Client: My target is an ANTAR domain-containing protein from an Actinomycetota bacterium: MKSTHDDPTLPEDHDEIKREELEALEREVDGLKTALGTRTLIGKAIGLIIEREGVNETEAFEMLKTMSQHTNVRLRDVAARLAQEAQPAGKQEPEAPPP

The starting nanobody is: QVQLVESGGGSVQAGGSLRLSCAASGTTSKIFEYGWFRQAPGKEREGVAALEKFFRSTYYADSVKGRFTVSLDNAKNTVYLQMNSLKPEDTALYYCAAGEIFREPNIYLDDYDYWGQGTQVTVSA

Computed backbone of the complex, before any changes:
Amino acid sequence: MKSTHDDPTLPEDHDEIKREELEALEREVDGLKTALGTRTLIGKAIGLIIEREGVNETEAFEMLKTMSQHTNVRLRDVAARLAQEAQPAGKQEPEAPPP
Amino acid sequence: QVQLVESGGGSVQAGGSLRLSCAASGTTSKIFEYGWFRQAPGKEREGVAALEKFFRSTYYADSVKGRFTVSLDNAKNTVYLQMNSLKPEDTALYYCAAGEIFREPNIYLDDYDYWGQGTQVTVSA
Repeated sequence: MKSTHDDPTLPEDHDEIKREELEALEREVDGLKTALGTRTLIGKAIGLIIEREGVNETEAFEMLKTMSQHTNVRLRDVAARLAQEAQPAGKQEPEAPPP
Repeated sequence: QVQLVESGGGSVQAGGSLRLSCAASGTTSKIFEYGWFRQAPGKEREGVAALEKFFRSTYYADSVKGRFTVSLDNAKNTVYLQMNSLKPEDTALYYCAAGEIFREPNIYLDDYDYWGQGTQVTVSA
């Protein structure tokens, strides 16, 4: 459908179209950032599981999926938590009991 | 399957320390939780400490908080229970347990699928 006419004031029409395009681009950028962030977190979690369990990538991914299934938590959220718990010392990380 | 073998038990004077070990073997990649339990003569088995393997979250019975520490050496598939400031009331047969369900650590017996044979800890007054 191709409607090119509107009787509204010209400046308001152009501003509305620009805002709609900007919003659409912002949603697309946000979606790409989310997907990249999710991939990064899952990759970190898989790497941590490989290191800790001595398993291959396929097995590590299955373990991560199992954690997600058992908790009914999204895979990305399980991965994010696992990656956060493995952060190096000094960054709001593990609470070691004092000696 | 999964086999658990405890060691490190013994006799010690009150105020002393012991470190228990639990070596896990078999399909340990199925294990998400480890627990320590104990049973004194004439008593029911009770939970002592638990550790969730991946997030390293821990849980302790009130009677041992601040005195006992559970930890995991994943490279050796070995769980430890460091017991400090031991009391005669800690005298019991100590069991290592492992569970296949990923969950917050807890000390409910029914949530554990595999059990060791136990190691005796005796604390003299």

Where does it sit?

Consultant: On a mostly helical surface, where the target's hydrophobic M63, M67 and L82 lie among polar residues such as R52, E53, H70 and R81. All three CDR loops take part. Numbering is sequential along each chain, not by an antibody scheme. Every structure and binding effect here is a computational prediction, not a measurement.

Client: The first trial changes the binder's F to A at position 55, R to K at position 56 and I to V at position 101. What happens?

Consultant: In CDR2, F55 rests against target R81, L82 and E85, and R56 sits near the target's like-charged R52. CDR3's I101 touches target H70. The variant ranks worse and has no reliable pose. Losing the ring may be responsible, but the three effects are entangled.

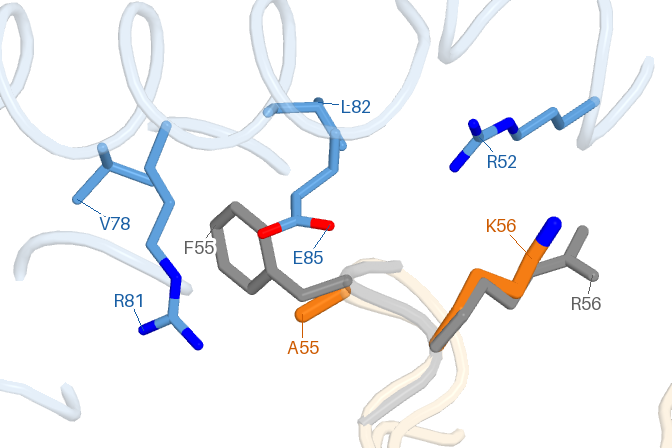
Binder F to A at position 55 and R to K at position 56 near target R52, R81, L82 and E85, with old side chains gray, new ones orange and target residues blue. Dashes in these pictures mark polar contacts in a single prediction; the text goes by what most predictions agree on, which may be fewer bonds.

Client: And F to G at position 55, alone?

Consultant: This removes the ring from target R81, L82 and E85. It comes out behind in the prediction, with no dependable placement. Lost packing and a looser backbone could both contribute.

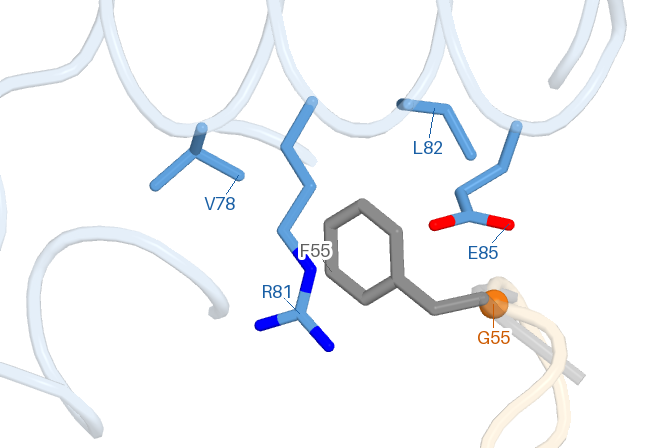
Binder F to G at position 55, beside target R81, L82 and E85.

Client: What about S to N at position 29, I to L at position 107 and L to A at position 109?

Consultant: CDR1's S29 grazes target E53 and M63, while the other two, in CDR3, make no lasting contact. The design ranks about the same. Binder N29 now meets target M63, but binder F54 loses target L82, perhaps an even trade. The starting design remains the current lead.

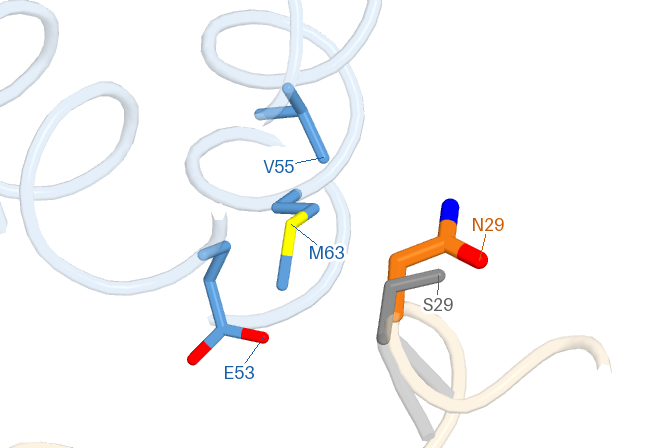
Binder S to N at position 29, near target E53, V55 and M63.

Client: Next is S to Y at position 29, E to I at position 33 and E to D at position 104.

Consultant: Of these, only S29 reaches the target, brushing its E53 and M63. This is expected to be a stronger binder, and all three substitutions enter the current lead. Binder Y29 lies across target V55, E59 and M63, and binder F54 gains target R52. Positions 33 and 104 still make no steady contact, so the broad ring is the likeliest contributor, though it isn't tested alone.

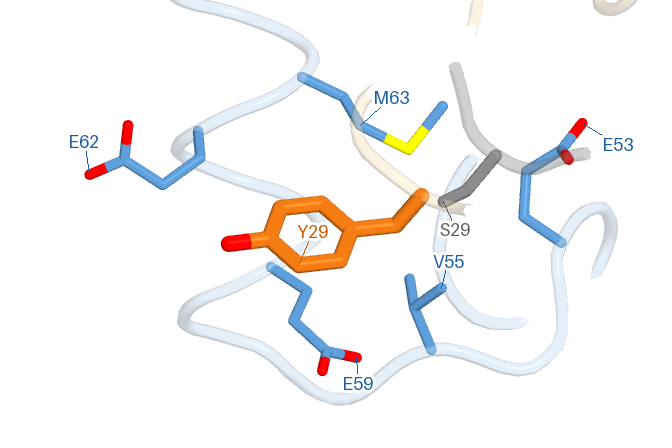
Binder S to Y at position 29, near target V55, E59 and M63.

Client: What does R to G at position 56 do?

Consultant: In the current lead, that arginine has no stable partner on the target. The variant ranks better and is carried forward. The pose shifts, and binder K53 gains a backbone hydrogen bond to target R52. Glycine may let CDR2 settle differently, or removing a positive charge may ease its approach.

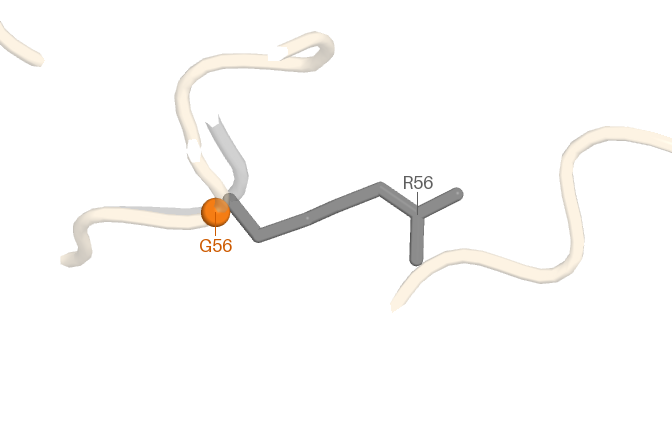
Binder R to G at position 56, with no target residue close enough to draw.

Client: And F to T at position 32?

Consultant: This CDR1 ring covers target M63, T66 and M67. The trial comes out far behind in the prediction, without a trustworthy pose. Threonine is probably too small and polar to cover two methionines.

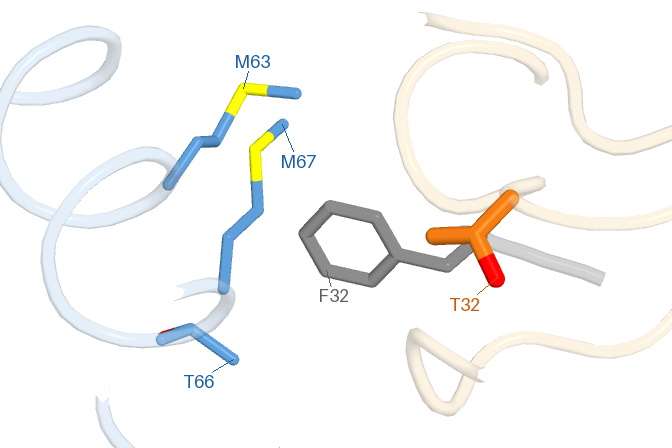
Binder F to T at position 32, facing target M63, T66 and M67.

Client: How about F to P at position 32?

Consultant: The same three contacts are at stake. It ranks far worse, and no convincing pose emerges. Proline is nonpolar, but it lacks phenylalanine's reach and may also distort the loop.

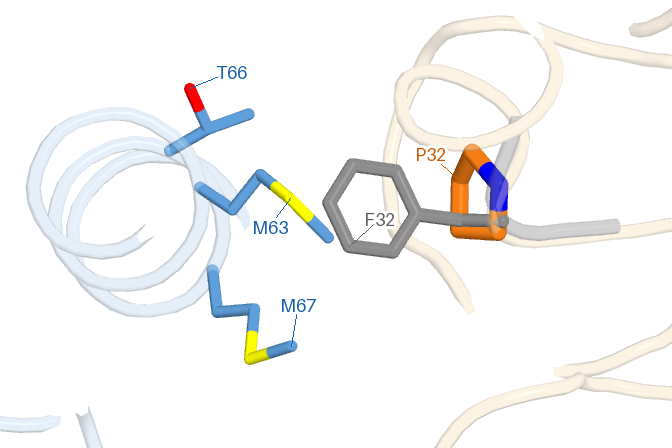
Binder F to P at position 32, facing target M63, T66 and M67.

Client: Now Y to F at position 29, F to L at position 55 and F to Y at position 102.

Consultant: Binder Y29 touches target E53, V55, E59 and M63, and binder F55 touches target R81 and L82. CDR3's F102 lies against target M67, H70 and T71, with a backbone hydrogen bond to that histidine. The combination is expected to be a much weaker binder. The pose moves, position 29 loses target E59, and position 102 loses its hydrogen bond, while the leucine keeps both partners. Most contacts survive, so they hardly explain so large a drop, and no single substitution can be blamed.

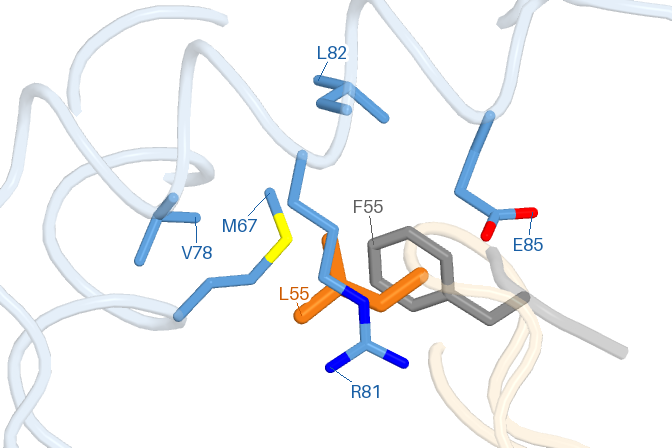
Binder F to L at position 55, near target M67, R81, L82 and E85.

Client: What of K to Y at position 53, F to H at position 54 and F to L at position 102?

Consultant: Binder K53 forms a salt bridge with target E53, and binder F54 nestles among target I49, R52, E53, M63, M67 and L82. Both make backbone hydrogen bonds to target R52. Binder F102 holds target M67, H70 and T71. This ranks far worse and cannot be placed reliably. Tyrosine cannot keep the salt bridge, but replacing either phenylalanine could also matter.

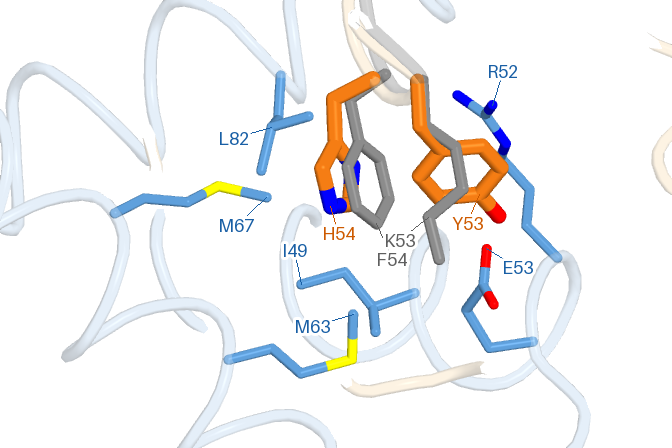
Binder K to Y at position 53 and F to H at position 54, near target R52, E53, M63 and M67.

Client: And F to L at position 54, by itself?

Consultant: That replaces the same widely connected ring, spanning target I49 to the methionines and L82. It comes out level in the prediction, so the current lead stays. In a shifted pose, leucine keeps the backbone bond to target R52 and touches target M63 and M67. Apparently this position needn't be aromatic.

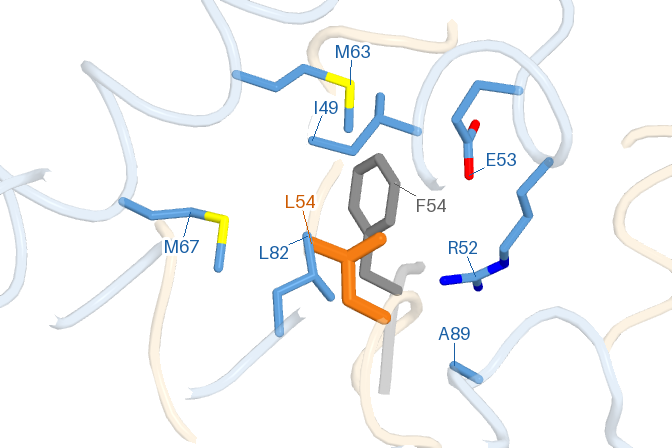
Binder F to L at position 54, among target R52, M63, M67 and L82.

Client: What about F to T at position 55?

Consultant: Here the ring leans on target R81 and L82. The variant is expected to be a far weaker binder, and its placement is uncertain. A short polar side chain probably cannot cover the leucine and the arginine's hydrocarbon stem.

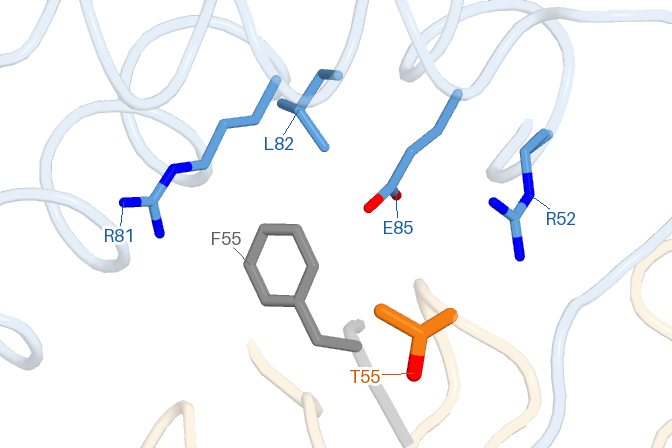
Binder F to T at position 55, near target R81, L82 and E85.

Client: And F to I at position 54?

Consultant: Again the old ring touches target I49, R52, E53, M63, M67 and L82. This comes out ahead in the prediction and becomes the current lead. Isoleucine keeps just the backbone bond to target R52 and contact with target M67, but the pose shifts and binder Y29 gains a hydrogen bond to target E62. Since leucine only breaks even, branching near the backbone may be what helps the binder reseat.

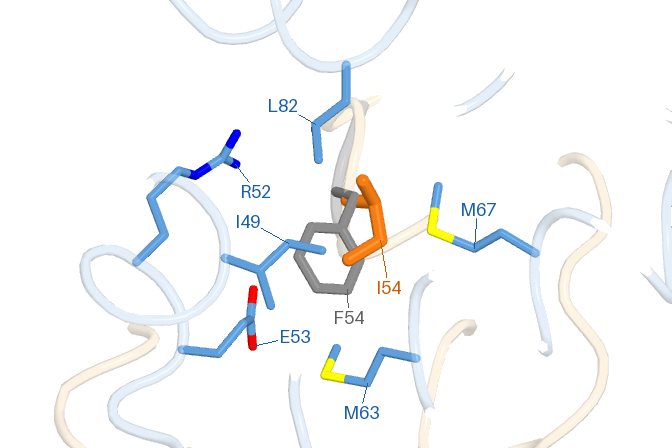
Binder F to I at position 54, among target R52, M63, M67 and L82.

Client: How does F to M at position 55 fare?

Consultant: The ring now contacts target M67, R81, L82 and E85. The substitution ranks far worse. Methionine retains only target L82 and E85, suggesting that a flexible hydrophobic chain cannot replace a flat ring here.

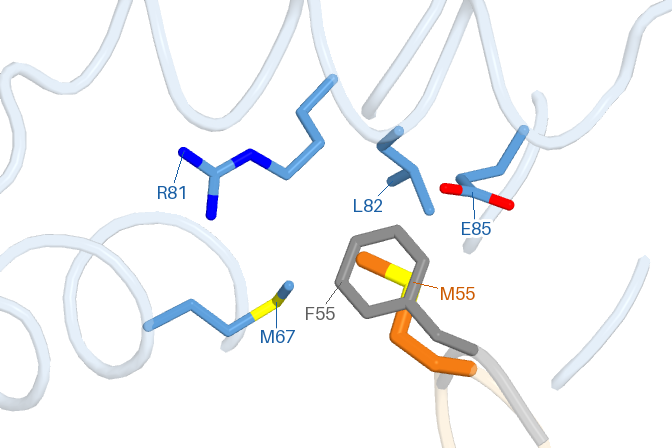
Binder F to M at position 55, beside target M67, R81, L82 and E85.

Client: And F to E at position 55?

Consultant: Starting from those same contacts, it falls far behind in the prediction, with no credible pose. Glutamate might in principle pair with target R81, but its charge probably suits neither the hydrophobic patch nor target E85.

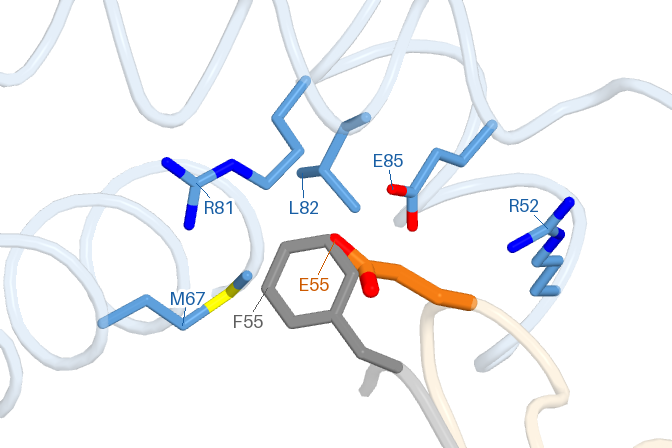
Binder F to E at position 55, beside target M67, R81, L82 and E85.

Client: What about F to I at position 102?

Consultant: That residue sits on target M67, H70 and T71 and bonds to the histidine through backbone. The variant is expected to be a much weaker binder and lacks a reliable pose. Isoleucine is hydrophobic but offers no flat face, which this patch seems to favor.

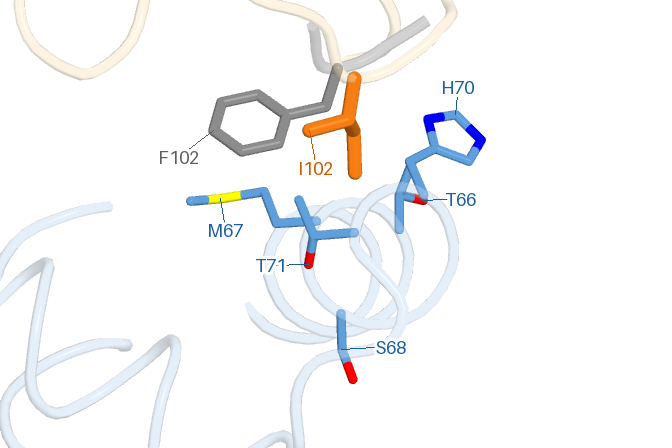
Binder F to I at position 102, near target M67, H70 and T71.

Client: And Y to F at position 29, alone?

Consultant: The tyrosine covers target V55, E59, E62 and M63, hydrogen bonding to E62. The design ranks about the same, leaving the current lead in place. The pose shifts, and phenylalanine loses target E62 but keeps the others, so the ring seems to matter more than the hydroxyl.

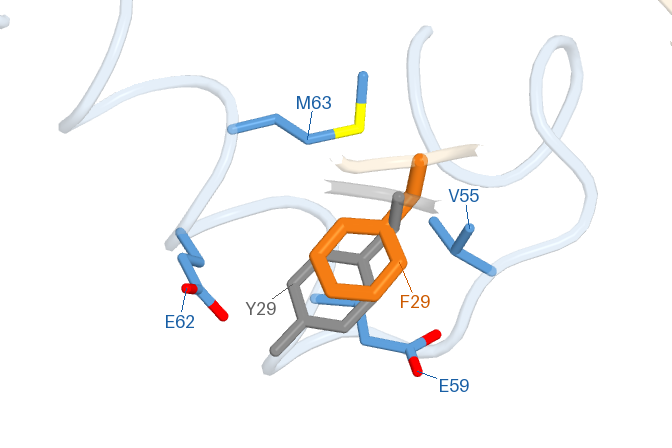
Binder Y to F at position 29, near target V55, E59, E62 and M63.

Client: What does F to V at position 102 give?

Consultant: It takes the ring off target M67, H70 and T71. The result ranks far worse, with no dependable placement. Like isoleucine, valine probably lacks the reach and shape to span them.

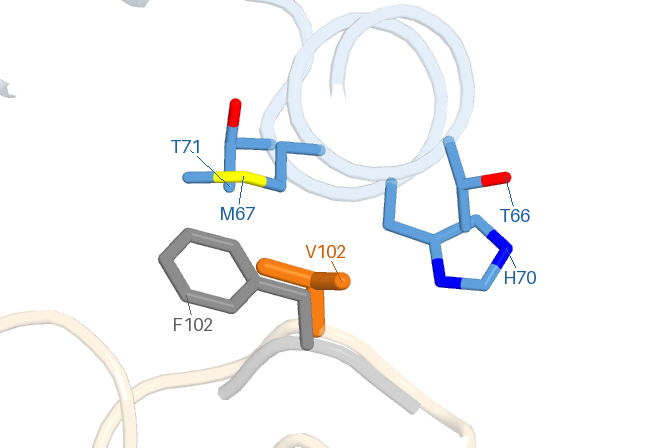
Binder F to V at position 102, near target M67, H70 and T71.

Client: Which design is best overall?

Consultant: This one: QVQLVESGGGSVQAGGSLRLSCAASGTTYKIFIYGWFRQAPGKEREGVAALEKIFGSTYYADSVKGRFTVSLDNAKNTVYLQMNSLKPEDTALYYCAAGEIFRDPNIYLDDYDYWGQGTQVTVSA

It carries S to Y at position 29, E to I at position 33, F to I at position 54, R to G at position 56 and E to D at position 104. It ranks far better than the start, though its predicted interface is only moderately confident.

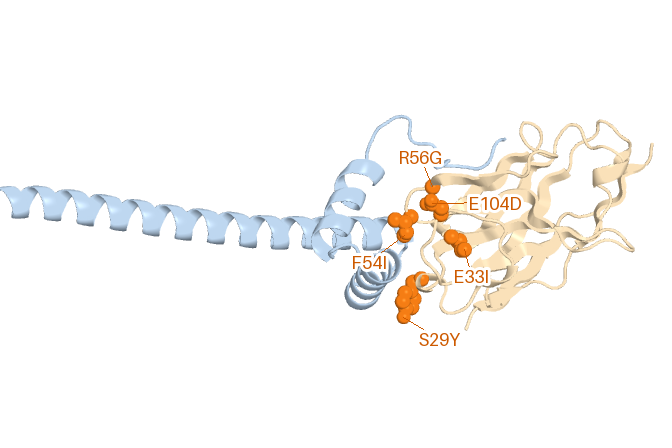
The final complex, with the target pale blue, the binder pale orange and side chains that differ from the start as orange spheres.

Client: So what does this target want from a binder?

Consultant: The predictions favor phenylalanines at binder positions 32, 55 and 102, all converging on target M67, plus an aromatic ring at 29 over target V55, E59 and M63. They prefer isoleucine at 54, despite its fewer contacts, and glycine over arginine at 56. Binder K53 and framework N74 supply polar links to target E53, and binder I101 touches target H70, though none is tested alone. Avoid giving up those three phenylalanines: every single replacement tried, whether small, polar, charged or aliphatic, is predicted to weaken binding.